# A nanobody against a bacterial N-acetylglutamate synthase

Our target is a bacterial N-acetylglutamate synthase.

Target sequence: MTFALSYDGRRFCGVSNSETGEVSDQTVFHYFQDGDILRADYAGGDVLRGTMIGLVLPDGGLEFHYQHLNRAREVRIGRCVSRPEILPDGRIRLHESWQWLDGDRQTGTSVVEELPGS

Starting nanobody, numbered sequentially along the chain: QVQLQESGGGLVQAGGSLRLSCAASGSTSSIDAMGWYRQAPGKEREFVAGITKLGLPDYADSVKGRFTISRDNDTVYLQMNSLKPEDTAVYYCAALRYDRRTGEYTVVYWGQGTQVTVSS

Structure prediction before any mutation:
Amino acid sequence: MTFALSYDGRRFCGVSNSETGEVSDQTVFHYFQDGDILRADYAGGDVLRGTMIGLVLPDGGLEFHYQHLNRAREVRIGRCVSRPEILPDGRIRLHESWQWLDGDRQTGTSVVEELPGS
Amino acid sequence: QVQLQESGGGLVQAGGSLRLSCAASGSTSSIDAMGWYRQAPGKEREFVAGITKLGLPDYADSVKGRFTISRDNDTVYLQMNSLKPEDTAVYYCAALRYDRRTGEYTVVYWGQGTQVTVSS
């Protein structure tokens, strides 16, 4: 007797971000999941191409590393923990705490929110 | 050890509503999700709805749009609207553990069940 909850095939976009973040409301994420392994691709706004790899945690939250090329063609690398909130219509909003792992290693927060489904 | 106490079952007219509750007690830190299953006479027990500790829900296709699962700490609720005679069953609360290999939640404890009867 089992049930499954999956991020597989869900799409998200940026809602808000700290000043030092590069994800915006123009950035779109495509999430995939295999077992507890999470991955995603993202692009838009100041992000030319990004990828994420990490884990779906037992409580439904996420932890992952991300990397992307920004508009200046710099590779930026970071880590993130996401906590889900279920919206009244059933879509997921992710509250993220992130840290750059390059440069001065600044931290920040962001919100991404599931796009209306197909 | 985890104990599950269900309440809220009963008899209701088709089109009506019921709300089920289940409180978990004991060693609840080992529980990753909670859910509801149901068993009609002569049928196998089937999944109805589940919810993770952070409130991420899922539903069987047969109840989507009519049933809503919610959670407050170690108590889970099932709001059942637009009930049909086909929803008649014993409803079991379940406590589940996450299997990292599959990404699925597996039942590790069952409640004793509460009868829901929907008359036409």

Every structure and outcome we discuss is a computer prediction, with no experiment to confirm it.

## CDR2 and its neighbours

Round 1 changes the binder's L to W at position 56. The predicted complex is about as tight as that of the starting design, which remains our parent. The leucine rests on target L5, I86 and I92; tryptophan keeps these and adds Y7, G60 and P84. Meanwhile, binder Y98 loses a hydrogen bond to the backbone of target V56, which may cancel the gain.

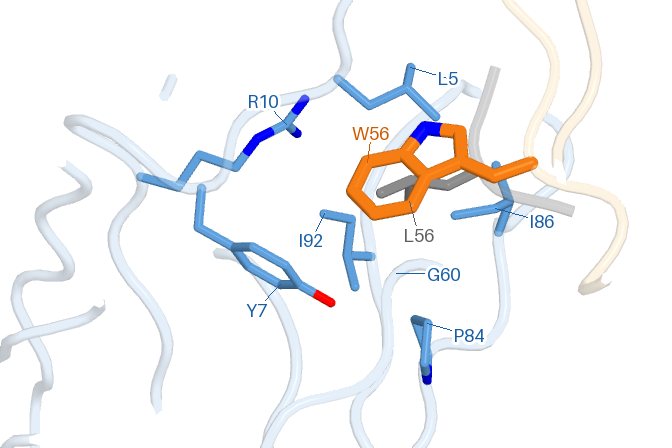
L to W at position 56 near target L5, Y7, I86 and I92, with the old side chain gray, the new one orange and target residues blue. Only one of the repeated predictions is pictured each time, with dashes for its possible hydrogen bonds; some don't hold up in repeat predictions, and the text doesn't count them.

In round 2, with T to L at position 52, affinity is expected to increase. Threonine touches target D59 and hydrogen bonds to its backbone. Leucine gives up that bond, stays against D59 and reaches target F3. Covering an aromatic ring with a nonpolar side chain seems to be worth more here than the polar contact. This becomes the parent.

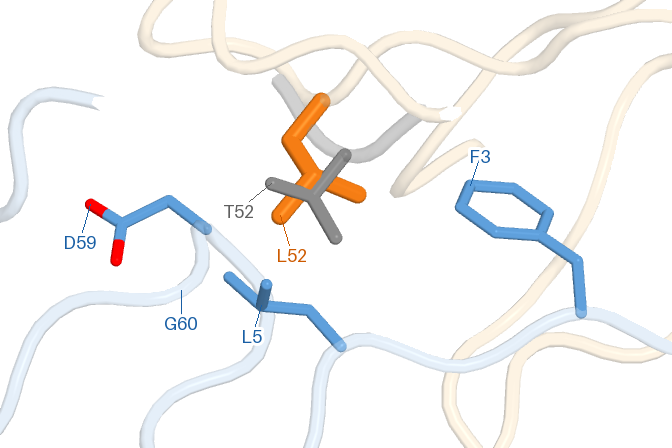
T to L at position 52, with target F3, L5 and D59.

Round 3 combines L to V at position 54 with T to E at position 106, in CDR3. The pair likely disfavors complex formation, and strongly. The shorter valine keeps target D59 but loses P84. Glutamate settles against target T2, which threonine only grazed, and brings a charge close to the interface. We cannot divide the blame, and we keep the parent.

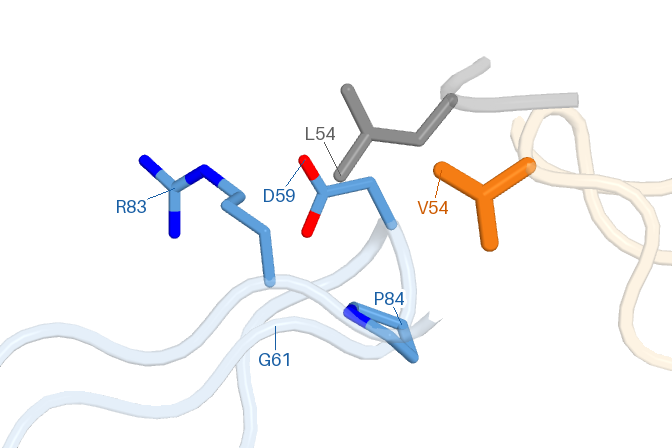
L to V at position 54, with target D59, R83 and P84.

Round 4 applies G to R at position 50 and I to L at position 51, which is predicted to disfavor binding severely. Both original residues just brush target F3, and the variant has no reliable docking arrangement. A long, charged arginine may not fit where glycine was, though the leucine could also contribute. We drop both.

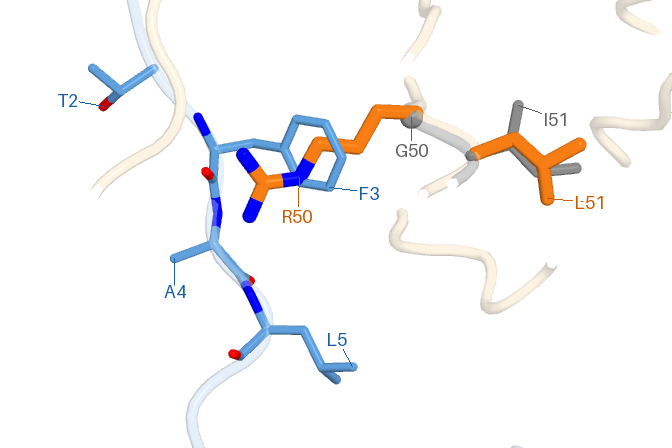
G to R at position 50 and I to L at position 51, laid onto the parent's pose near target F3.

## CDR3 and the adjoining target loops

Round 5 makes R to Y at position 100 and R to A at position 101. The computed affinity comes out behind the parent's, so we move on without them. Binder R100 has a salt bridge and a backbone hydrogen bond with target D36; tyrosine has neither, touching only target P58. Alanine loses a faint contact with target G35. CDR2 gains contacts, but binder Y98 and Y105 lose hydrogen bonds, suggesting that CDR3 sits less securely.

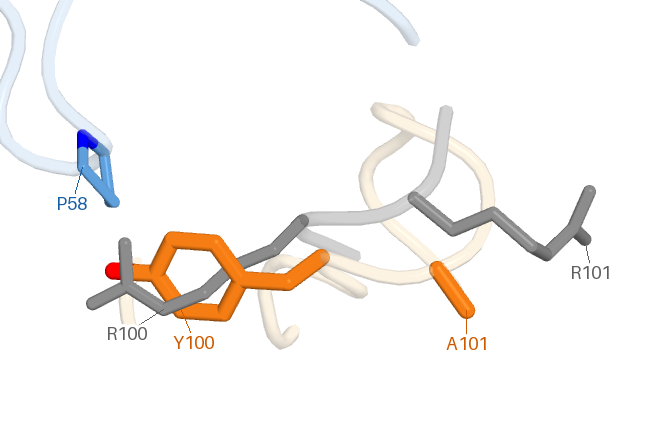
R to Y at position 100 and R to A at position 101 near target P58, with the old binder laid onto the new pose.

In round 6 we have L to A at position 96 and T to E at position 106. This variant is predicted to bind worse, and the parent stays. Alanine scarcely reaches target F3, on which leucine rested, while glutamate again meets target T2. Both variants with this glutamate have fallen behind, which raises a suspicion without isolating it.

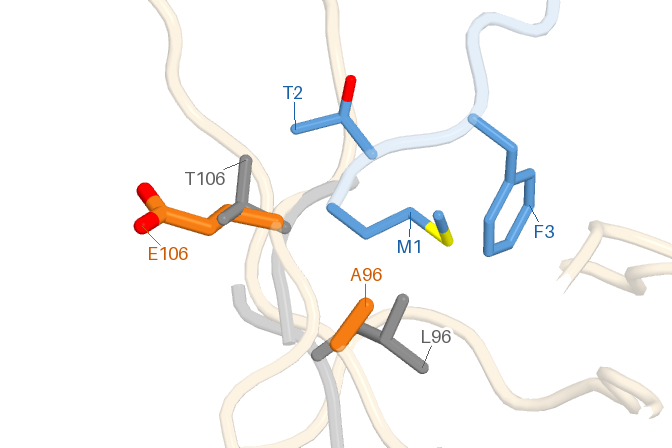
L to A at position 96 and T to E at position 106, with target M1, T2 and F3.

Round 7 takes T to D at position 102 and G to Y at position 103. The modelled complex is less tight than the parent's and is set aside. Aspartate finds no lasting partner, while tyrosine lies against target G35 and D36, which glycine only skimmed. CDR2 gains contacts, but binder R100 loses its backbone bond to D36, and binder Y98 loses its hold on target V56 and L57. Replacing a flexible glycine, or adding an acid near D36, could disturb this loop.

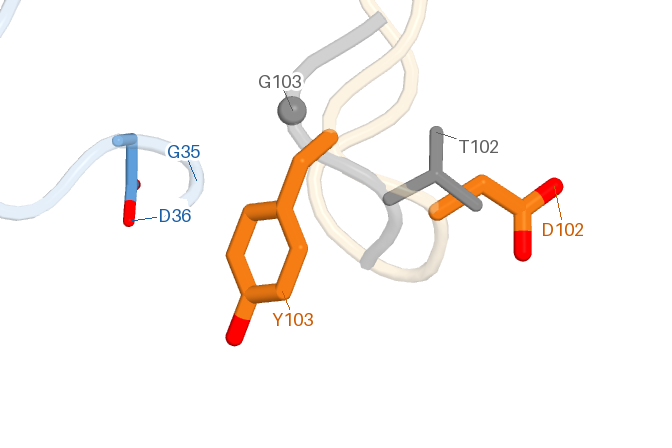
T to D at position 102 and G to Y at position 103 near target G35 and D36, with the old binder laid onto the new pose.

## Around target F3, L5, D36 and I86

Round 8 pairs L to W at position 56 with P to T at position 57. Predicted affinity rises, and we carry both forward. Tryptophan keeps target L5 and I86 and trades P84 for Y7 and I92, a largely hydrophobic surface suited to its broad ring. Threonine gives up proline's contact with I86 and only brushes L5. Tryptophan alone was neutral in round 1, so it may need the freer backbone next door, or the L52 the binder has since acquired.

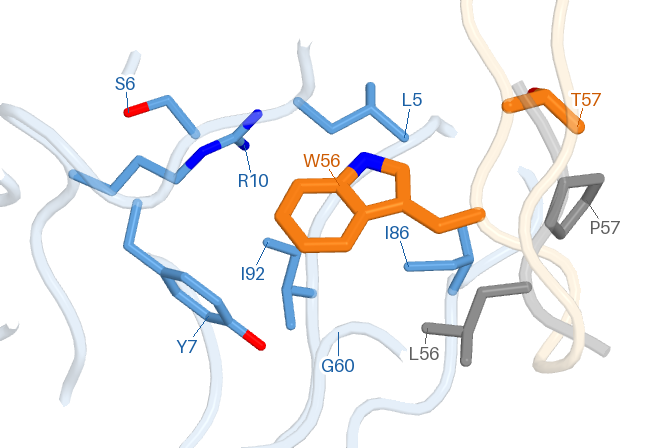
L to W at position 56 and P to T at position 57, with target L5, Y7, I86 and I92.

Round 9 brings G to Y at position 55 and R to K at position 101, which likely leaves complex formation unaffected. Old and new residues alike make only glancing contact, position 55 with target I86 and position 101 with target G35. Binder L52 regains a contact with target D59, to no apparent benefit. The parent stands.

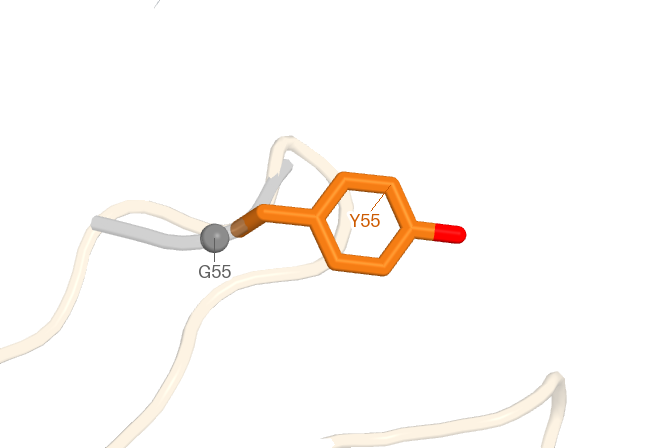
G to Y at position 55, with no target residue close enough to be drawn.

Round 10 applies R to M at position 100 and T to E at position 106. The prediction is heavily against binding, with no dependable pose, and we discard the pair. Methionine cannot reproduce arginine's salt bridge to target D36, and glutamate replaces a threonine that now rests on target T2. Each position has featured in earlier losses, so either could be responsible.

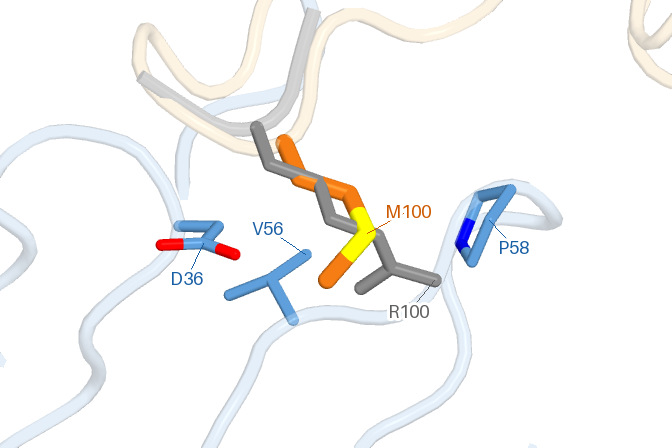
R to M at position 100, with target D36, V56 and P58.

Round 11 makes G to Y at position 50 and L to Y at position 54. Predicted affinity comes out far behind, and neither is kept. In the parent, glycine lies at the edge of target F3, and leucine touches target D59, R83 and P84. The variant cannot be placed with confidence. As in round 4, crowding at position 50 is plausible, but a second mutation clouds the reading.

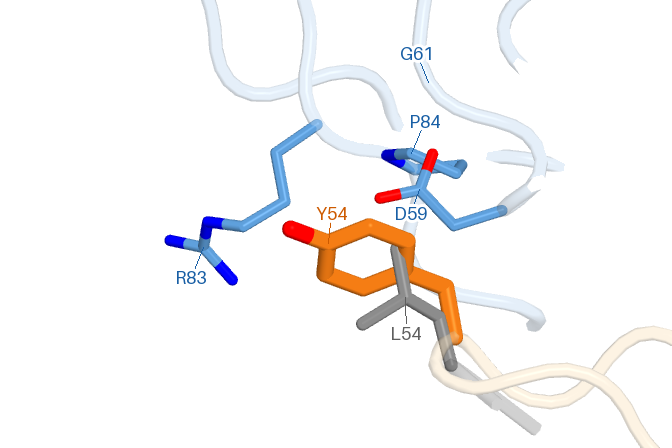
L to Y at position 54, with target D59, R83 and P84.

Round 12 tries L to A at position 96 alone. The variant is expected to bind about equally, so the parent is unchanged. Alanine has no stable contact with target F3, and binder Y37 loses its hydrogen bond to the backbone of target T2. Leucine's contribution therefore looks dispensable. That points toward the glutamate in round 6, although the parent was different then.

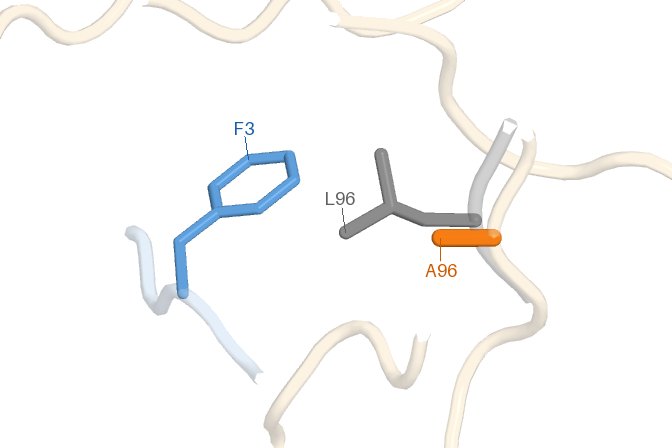
L to A at position 96, with target F3.

Round 13 combines G to A at position 50 with G to P at position 55. The complex is predicted to be less tight, and we retain both glycines. Alanine makes fuller contact with target F3, and proline still just grazes target I86, while binder Y37 loses its bond to target T2. Even a methyl group may crowd position 50, or proline may strain the CDR2 turn.

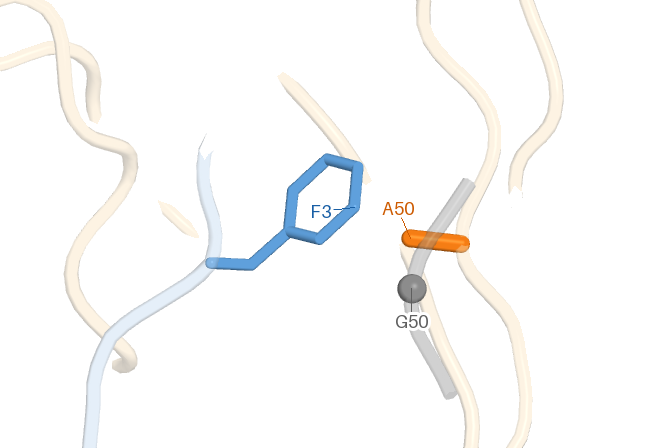
G to A at position 50, with target F3.

In round 14, with D to A at position 58, affinity is expected to increase. Aspartate lies against target L5; alanine touches both L5 and F3. A carboxylate is costly to strip of water beside nonpolar side chains, so removing it is a reasonable explanation. This single mutation gives us a new parent.

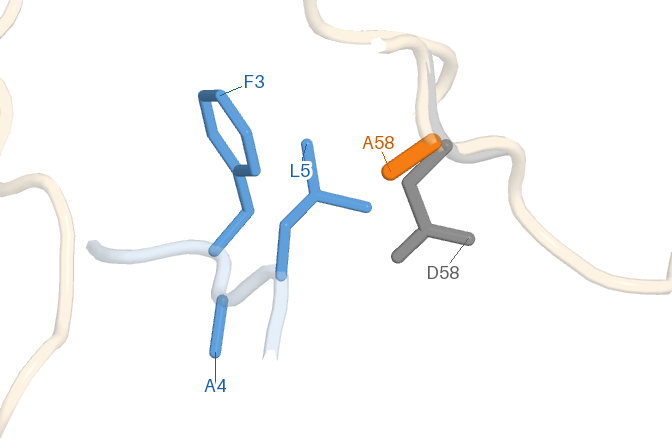
D to A at position 58, with target F3, A4 and L5.

## The rim, from target G35 to P84

Round 15 makes R to H at position 101 and T to N at position 102. Together they likely leave complex formation as it is, and we do not adopt them. Both positions merely skim target G35, before and after, which may explain their tolerance. Binder Y98 slips off target L57 without evident cost.

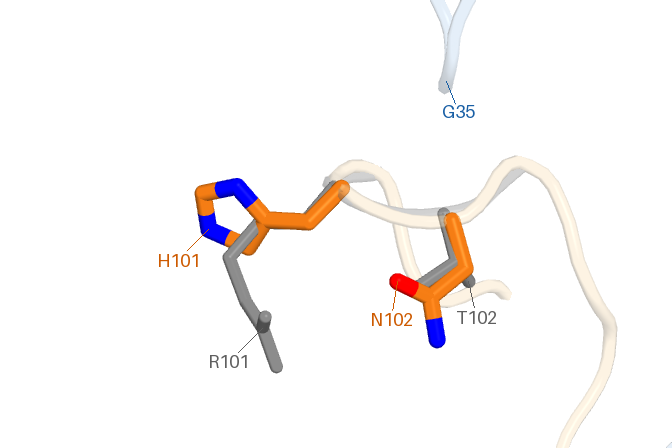
R to H at position 101 and T to N at position 102, with target G35.

Round 16 applies D to L at position 32 and A to S at position 33, in CDR1. The pair is computed to disfavor binding sharply and is dropped. Leucine touches target P58 just as aspartate did, but the polar serine hardly reaches target F3, on which alanine rested. Binder L52 also loses F3, while binder L54 and Y98 lose target R83 and L57. The disturbance seems to spread across the loops, from a source we cannot single out.

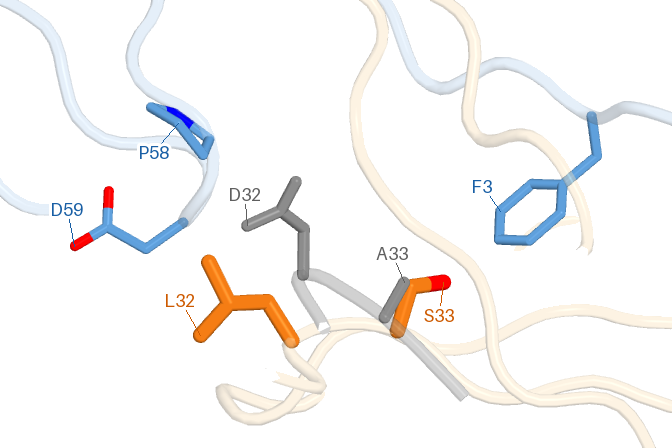
D to L at position 32 and A to S at position 33, with target F3, P58 and D59.

Round 17 changes T to V at position 57. The predicted affinity comes out even, so threonine stays. These similarly shaped residues both make only slight contact with target L5, and threonine's hydroxyl appears to matter little. Binder L54 loses target R83, with no clear consequence.

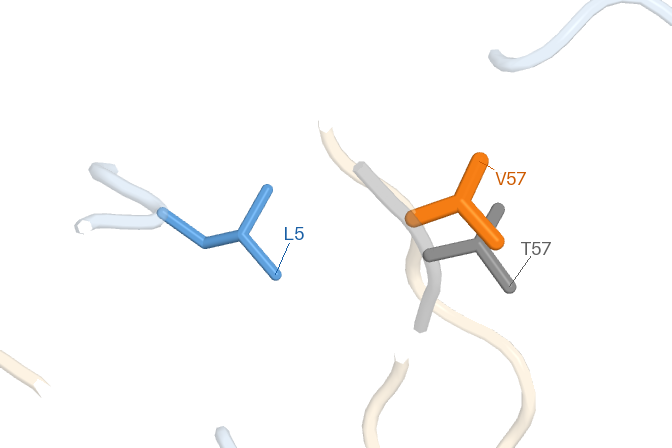
T to V at position 57, with target L5.

Round 18 pairs L to V at position 54 with Y to F at position 98. The variant is predicted to bind better, and we keep both. Valine draws back from target D59, R83 and P84. Phenylalanine keeps target D36, L57 and P58 and adds V56, so shedding the hydroxyl may suit this mostly nonpolar patch, though neither mutation is tested alone. The same valine accompanied a large loss in round 3, so that loss more likely reflects the glutamate or the earlier parent.

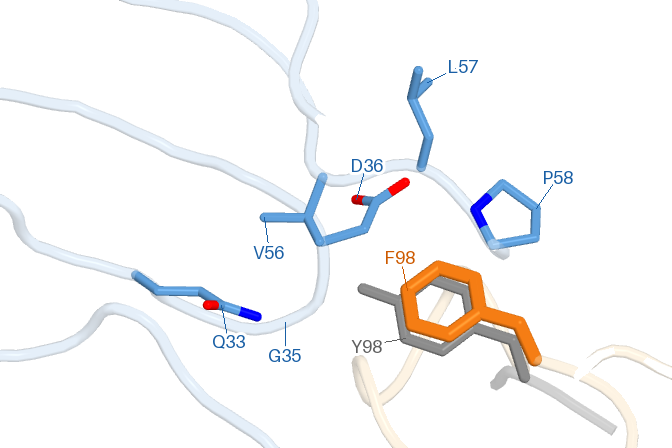
Y to F at position 98, with target D36, V56, L57 and P58.

## What this target wants

The round 18 design is the best overall, with a confidently modelled interface and predicted binding far better than at the start. It carries L52, V54, W56, T57, A58 and F98.

Final nanobody: QVQLQESGGGLVQAGGSLRLSCAASGSTSSIDAMGWYRQAPGKEREFVAGILKVGWTAYADSVKGRFTISRDNDTVYLQMNSLKPEDTAVYYCAALRFDRRTGEYTVVYWGQGTQVTVSS

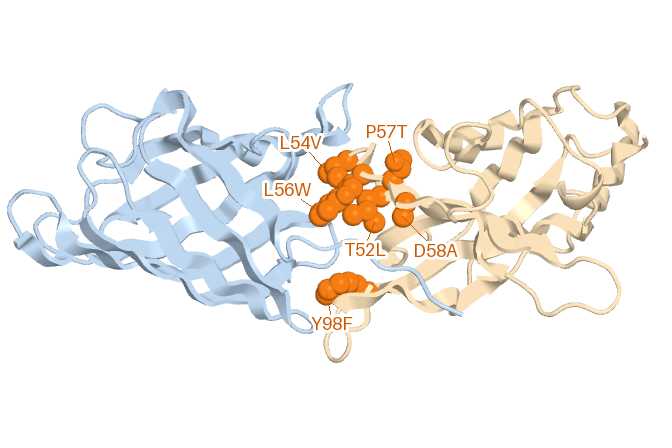
The whole final complex, with the target pale blue, the binder pale orange and side chains that differ from the start as orange spheres.

The predictions favor a nonpolar surface around target F3 and L5. Leucine at binder position 52 and alanine at 58 have the clearest support, since each helps on its own. Binder A33, F47, L96 and Y105 also meet F3, although L96 appears expendable. In the combinations kept, the predictions favor aromatic rings at position 56, against target L5, Y7, I86 and I92, and at position 98, against target V56, L57 and P58.

The modelled interface also holds the start of the target chain. Binder Y105 and V107 make backbone hydrogen bonds with target F3 and M1, binder Y37 and E104 bond to T2, and framework R45 and W110 help enclose M1.

The predictions favor keeping glycine at binder position 50, arginine at 100 beside target D36, and D32 and A33 in CDR1, and they argue against glutamate at 106 or tyrosine at 103. Those cautions all come from paired mutations, so they remain inferences. Positions 57 and 101 tolerate modest changes, with no predicted gain in binding.